Researcher: The target is a bacteriocin from Clostridium.

Target sequence: MKKITTLVLSVALFSGIFCQSAFATSASRSTSACNGKLTSDVWIQSMSDHDGTGEFQVAAKYSGTKPRYANWIKTQWEFYSVGVGAGITWSGITANVSGSGHSTGSYWKNTNSRSASFRGRVSGNGLCLYVGCTNTATMFAWGKPYSTLAKV

Starting minibinder: MEEEKKLIKKYQKIVKKLKTKKDYKEFLKSLRKEREELKRRKIEVEREMEEEEEGSGRYEELEEELEFIEWEQEMVEQLIYGIESYMASN

Modeller: All structures here are predicted, and every verdict on binding is computed from them, not measured.

Researcher: The first variant changes the binder's W to M at position 71 and Y to A at position 86, both in helix 3. W71 hydrogen-bonds to target Y80 and lies against K151 and V152, while Y86 touches target L127. What happens?

Modeller: It underperforms the starting design in silico, with no reliable placement on the target. Losing aromatic surface may be responsible, though the two effects can't be separated. The starting design remains the template, the best design so far on which each variant is built.

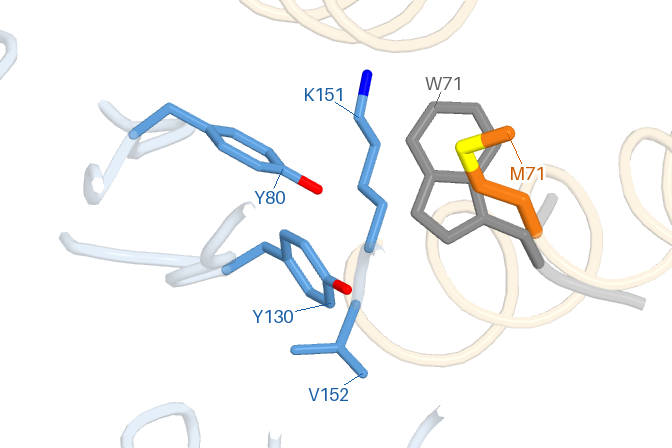
W to M at position 71, overlaid on the earlier pose, with the old side chain gray, the new one orange, and target Y80, Y130, K151 and V152 blue. Only one of the repeated predictions is pictured each time, with dashes for its possible hydrogen bonds; a bond that most other predictions lack is treated as absent in the text.

Researcher: What about A to I at position 88, a helix 3 residue with no stable target contact?

Modeller: It ties with the template in silico and isn't kept. Isoleucine finds no lasting partner either, so its extra bulk probably goes unused.

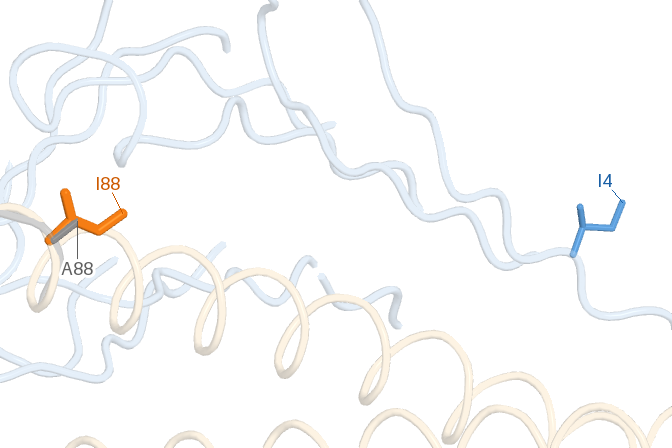
A to I at position 88, with target I4.

Researcher: And S to A at position 89, next door and likewise without a steady contact?

Modeller: Again the prediction is about level, and the template stays. The pose moves, but alanine doesn't engage the target.

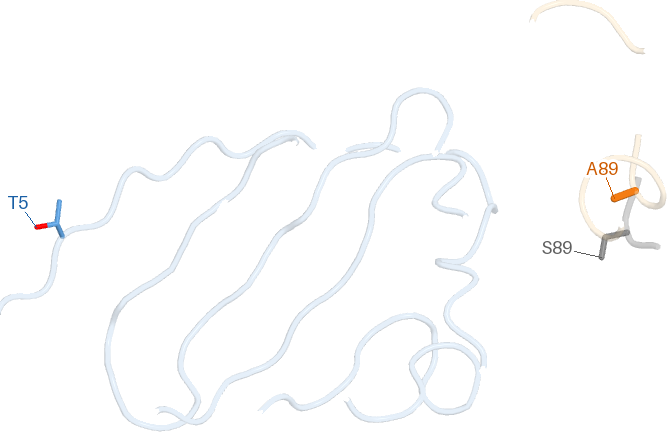
S to A at position 89, with target T5.

Researcher: Take E to D at position 67 with E to N at position 74, in helix 3. E67 grazes target R29, and E74 rests on target T25.

Modeller: This pair outperforms the template in silico, and both are carried forward. In a shifted pose, D67 forms a salt bridge with target K151, and N74 keeps its T25 contact while hydrogen-bonding to target Y130. Binder M1 also reaches target L149. The shorter side chains may position their polar groups better, though either substitution could account for the gain.

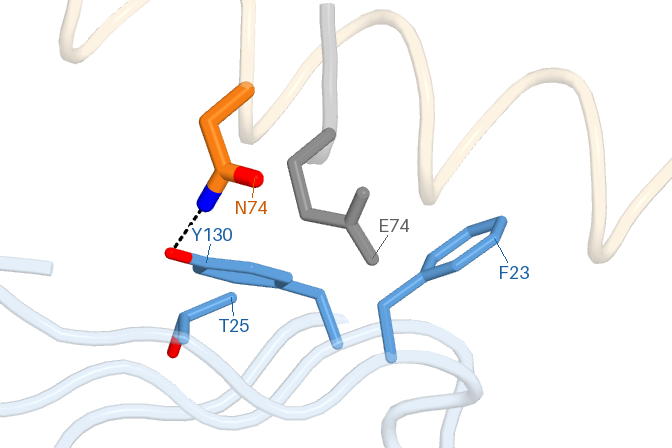
E to N at position 74, with target F23, T25 and Y130.

Researcher: How about N to Q at position 74 and L to A at position 79? N74 has those contacts with target T25 and Y130, and L79, further along helix 3, sits against target V82 and L129.

Modeller: The variant underperforms badly in silico and has no dependable pose. Glutamine may overshoot the hydrogen bond, alanine may leave a hydrophobic gap, or both.

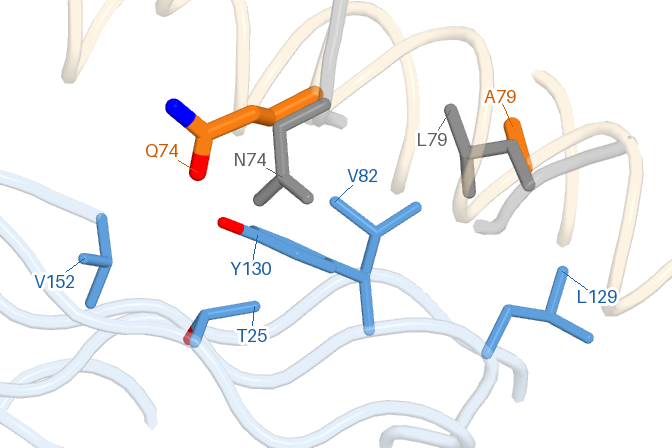
N to Q at position 74 and L to A at position 79, overlaid on the earlier pose, with target T25, V82, L129 and Y130.

Researcher: Next is V to L at position 15 with W to F at position 71. V15, in helix 1, touches target V82, G83 and L129, and W71 still meets target Y80, K151 and V152.

Modeller: In silico it underperforms by a wide margin, and its placement is uncertain. Phenylalanine lacks tryptophan's hydrogen-bond donor, and leucine might crowd the target strand. Either could be to blame.

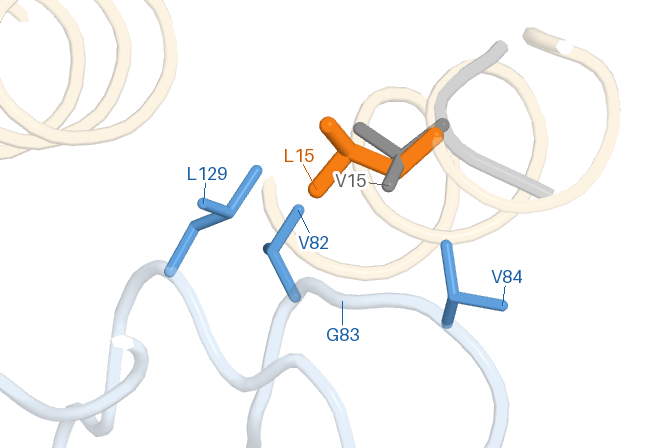
V to L at position 15, overlaid on the earlier pose, with target V82, G83, V84 and L129.

Researcher: What does Y to E at position 11 do? That helix 1 tyrosine leans on target V82.

Modeller: Alone, it makes the design underperform severely in silico. No trustworthy pose emerges. A carboxylate is probably a poor replacement for a ring beside nonpolar valine, since burying charge is costly.

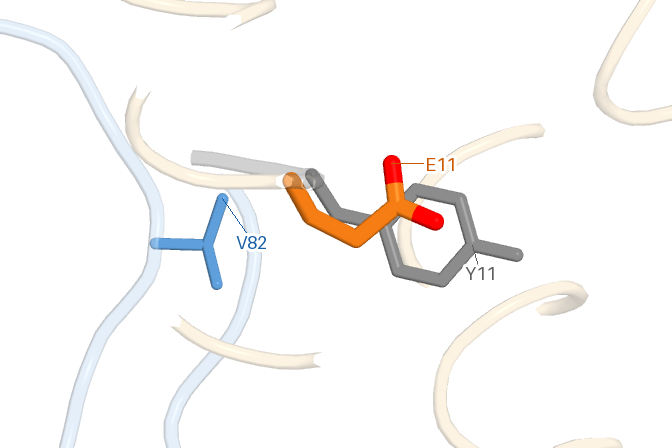
Y to E at position 11, with target V82.

Researcher: Consider Q to R at position 12 and Y to K at position 81. In helix 1, Q12 hydrogen-bonds to the backbone of target S81 and touches V82. Binder Y81, in helix 3, rests on target A22.

Modeller: Together they greatly outperform the template in silico, and both are kept. The pose shifts, with R12 retaining the backbone bond and K81 just brushing target F23. Binder W71 gains packing against target Y80 and a hydrogen bond to the V152 backbone, while binder positions 12 and 15 lose target V82. The benefit may come from reseating W71, but neither substitution can claim it alone.

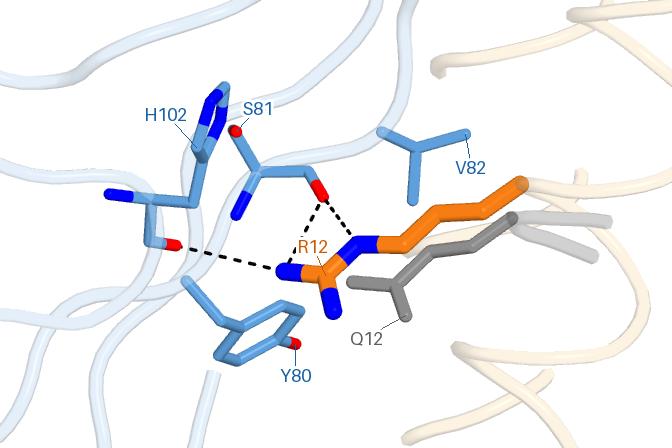
Q to R at position 12, with target Y80, S81, V82 and H102.

Researcher: And L to Y at position 18 with Y to F at position 24? L18, in a loop, has no consistent target contact, and Y24, in helix 2, only skims target L127.

Modeller: That variant underperforms heavily in silico. Neither new residue holds a contact, and binder M1 loses target K151. The contacts don't explain so large a drop.

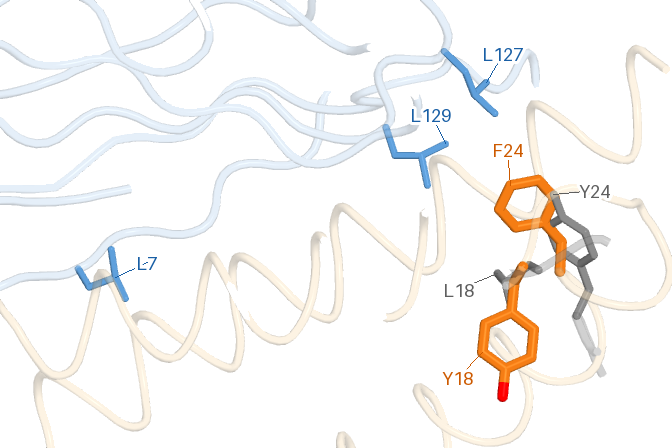
L to Y at position 18 and Y to F at position 24, with target L7, L127 and L129.

Researcher: What of K to Y at position 19 and Q to T at position 78? Loop residue K19 has no regular target partner, while Q78, in helix 3, lies against target Y130.

Modeller: They underperform sharply in silico. Y19 stays unengaged, T78 touches target S21 and Y130, and binder W71 loses its bond to the target V152 backbone. Threonine, branched close to the backbone, may suit the helix poorly, though the loop substitution could contribute.

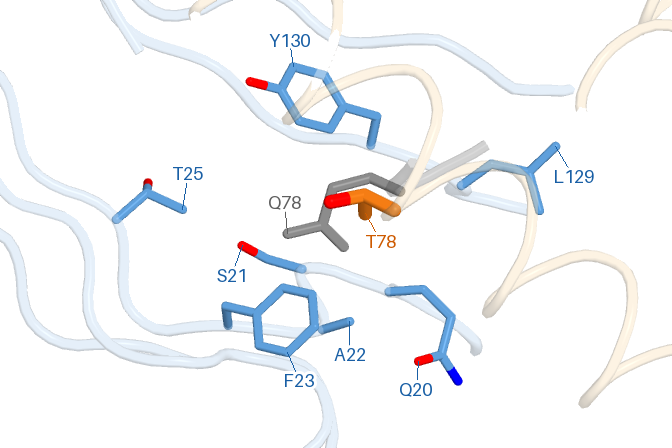
Q to T at position 78, with target S21, A22, F23 and Y130.

Researcher: Suppose the only substitution is N to E at position 74, restoring the original residue. N74 currently hydrogen-bonds to target Y130.

Modeller: The reversal greatly underperforms in silico, leaving no credible pose. This isolates position 74: in this template, a short neutral amide apparently fits much better than a longer, charged side chain.

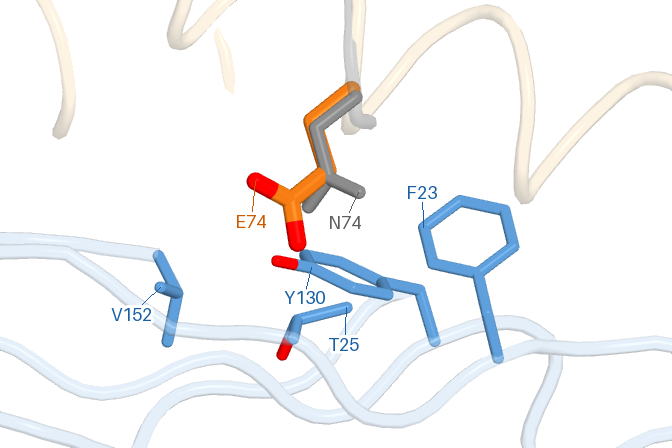
N to E at position 74, overlaid on the earlier pose, with target F23, T25, Y130 and V152.

Researcher: And W to M at position 71 by itself? W71 now nestles against target Y80, K151 and V152, hydrogen-bonding to Y80 and the V152 backbone.

Modeller: It underperforms by a long way in silico and can't be placed with confidence. Methionine is hydrophobic too, so what's missing is probably the broad, rigid ring and its NH.

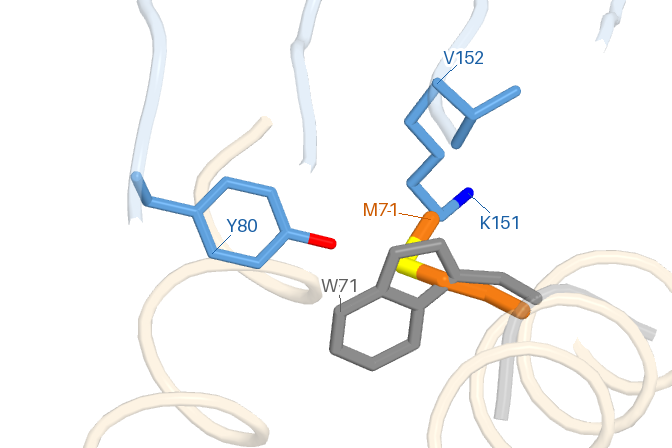
W to M at position 71, overlaid on the earlier pose, with target Y80, K151 and V152.

Researcher: How does Y to V at position 86 fare? In this template the tyrosine touches target F18.

Modeller: Valine underperforms tyrosine in silico. It contacts target L127 instead, and binder Y24 picks up target L9. Those contacts seem not to replace the aromatic pairing with F18.

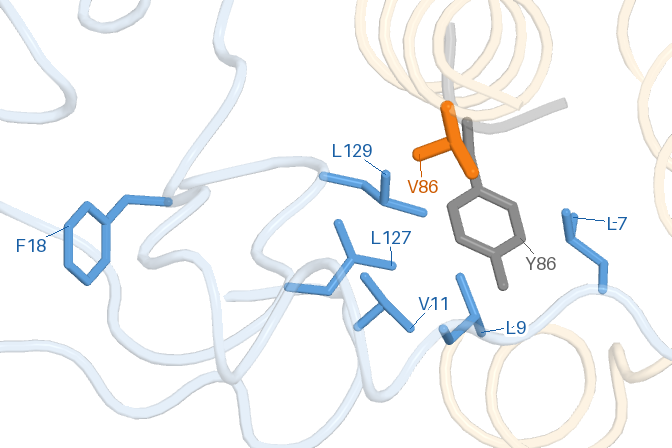
Y to V at position 86, with target L9, F18, L127 and L129.

Researcher: What about G to A at position 82? This helix 3 glycine makes only glancing contact with target F18 and L129.

Modeller: The variant outperforms in silico and becomes the template. A82 settles against target Q20 and L129. Its methyl group probably fills a small gap, and alanine also favors a helix more than glycine does.

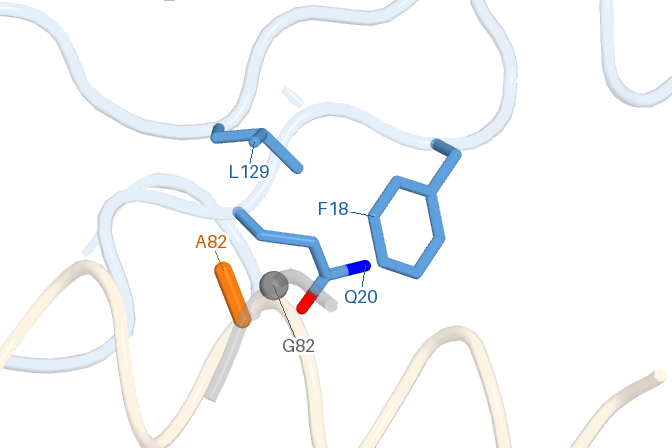
G to A at position 82, with target F18, Q20 and L129.

Researcher: Take D to F at position 67 with W to Y at position 71. D67 now forms salt bridges with target R29 and K151. W71 bonds to target Y80 and the V152 backbone, and lies against K151 and V152.

Modeller: In silico, this underperforms by a large margin. F67 touches the same partners without salt bridges, and Y71 keeps the packing and the Y80 bond but lacks the backbone bond. Binder V15 regains target V82, but binder N74 and Q78 lose hydrogen bonds to target T25 and A22, and binder E77 leaves target F23. Packing apparently can't make up for the lost polar interactions.

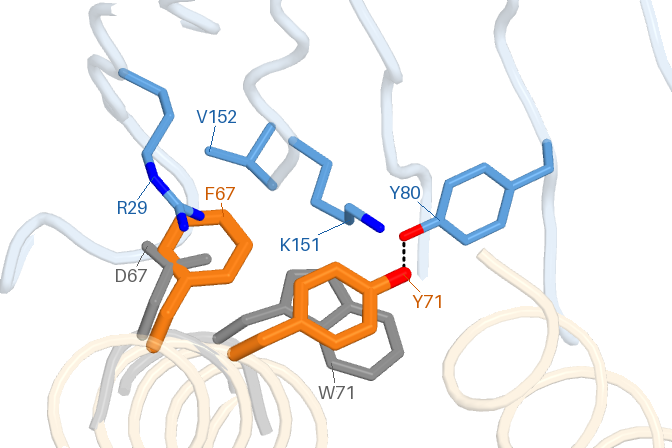
D to F at position 67 and W to Y at position 71, with the old binder overlaid on the new pose beside target R29, Y80, K151 and V152.

Researcher: And K to Y at position 81 with A to N at position 82? K81 lies along target A22 and F23, and A82 against target Q20 and L129.

Modeller: The pair underperforms in silico. The pose moves, Y81 meets target S48, and N82 touches target L129 and bonds to its backbone. Binder Q78 and L79 gain contacts with target T25 and Y130, but Q78 loses its bonds to the target A22 and F23 backbone, and binder E77 loses F23. The larger residues may push the helix off that loop.

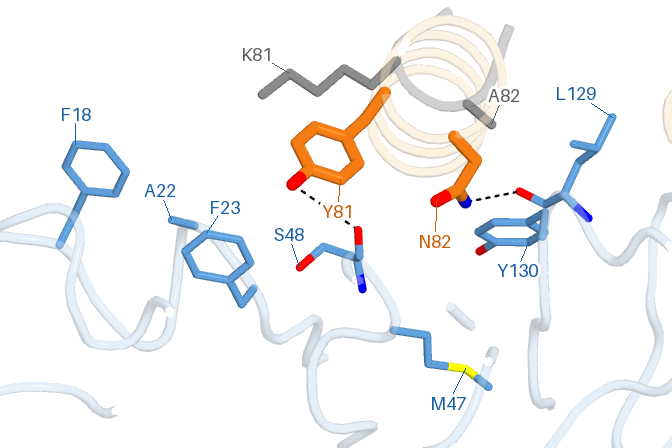
K to Y at position 81 and A to N at position 82, with target A22, F23, S48 and L129.

Researcher: Which design is best overall?

Modeller: The template carrying R12, D67, N74, K81 and A82. It far outperforms the starting design in silico, with a confidently predicted interface.

Final sequence: MEEEKKLIKKYRKIVKKLKTKKDYKEFLKSLRKEREELKRRKIEVEREMEEEEEGSGRYEELEEELDFIEWEQNMVEQLIKAIESYMASN

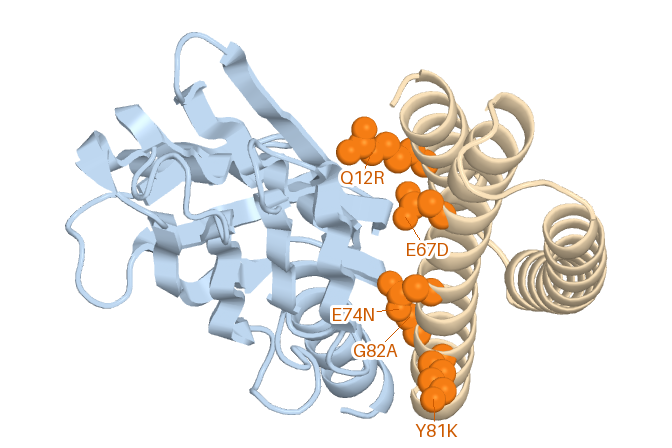
The final complex, with the target pale blue, the binder pale orange, and side chains that differ from the start as orange spheres.

Researcher: What does this target want from a binder?

Modeller: The predictions favor an interface carried by helix 3. Single substitutions support tryptophan at 71 against target Y80, K151 and V152, a short amide at 74 for target T25 and Y130, alanine at 82 beside target L129, and an aromatic ring at 86 by target F18. Paired substitutions suggest, less firmly, aspartate at 67 for target R29 and K151, leucine at 79 for target V82 and L129, and glutamine at 78 and lysine at 81 along target A22 and F23.

Helix 1 contributes hydrophobic I8 and V15, plus R12 bonding to the target S81 backbone. The predictions disfavor glutamate at binder positions 11 or 74 and smaller replacements for W71. They also counsel caution at 18 and 24 despite scant contact, and show no gain from the substitutions at 88 and 89.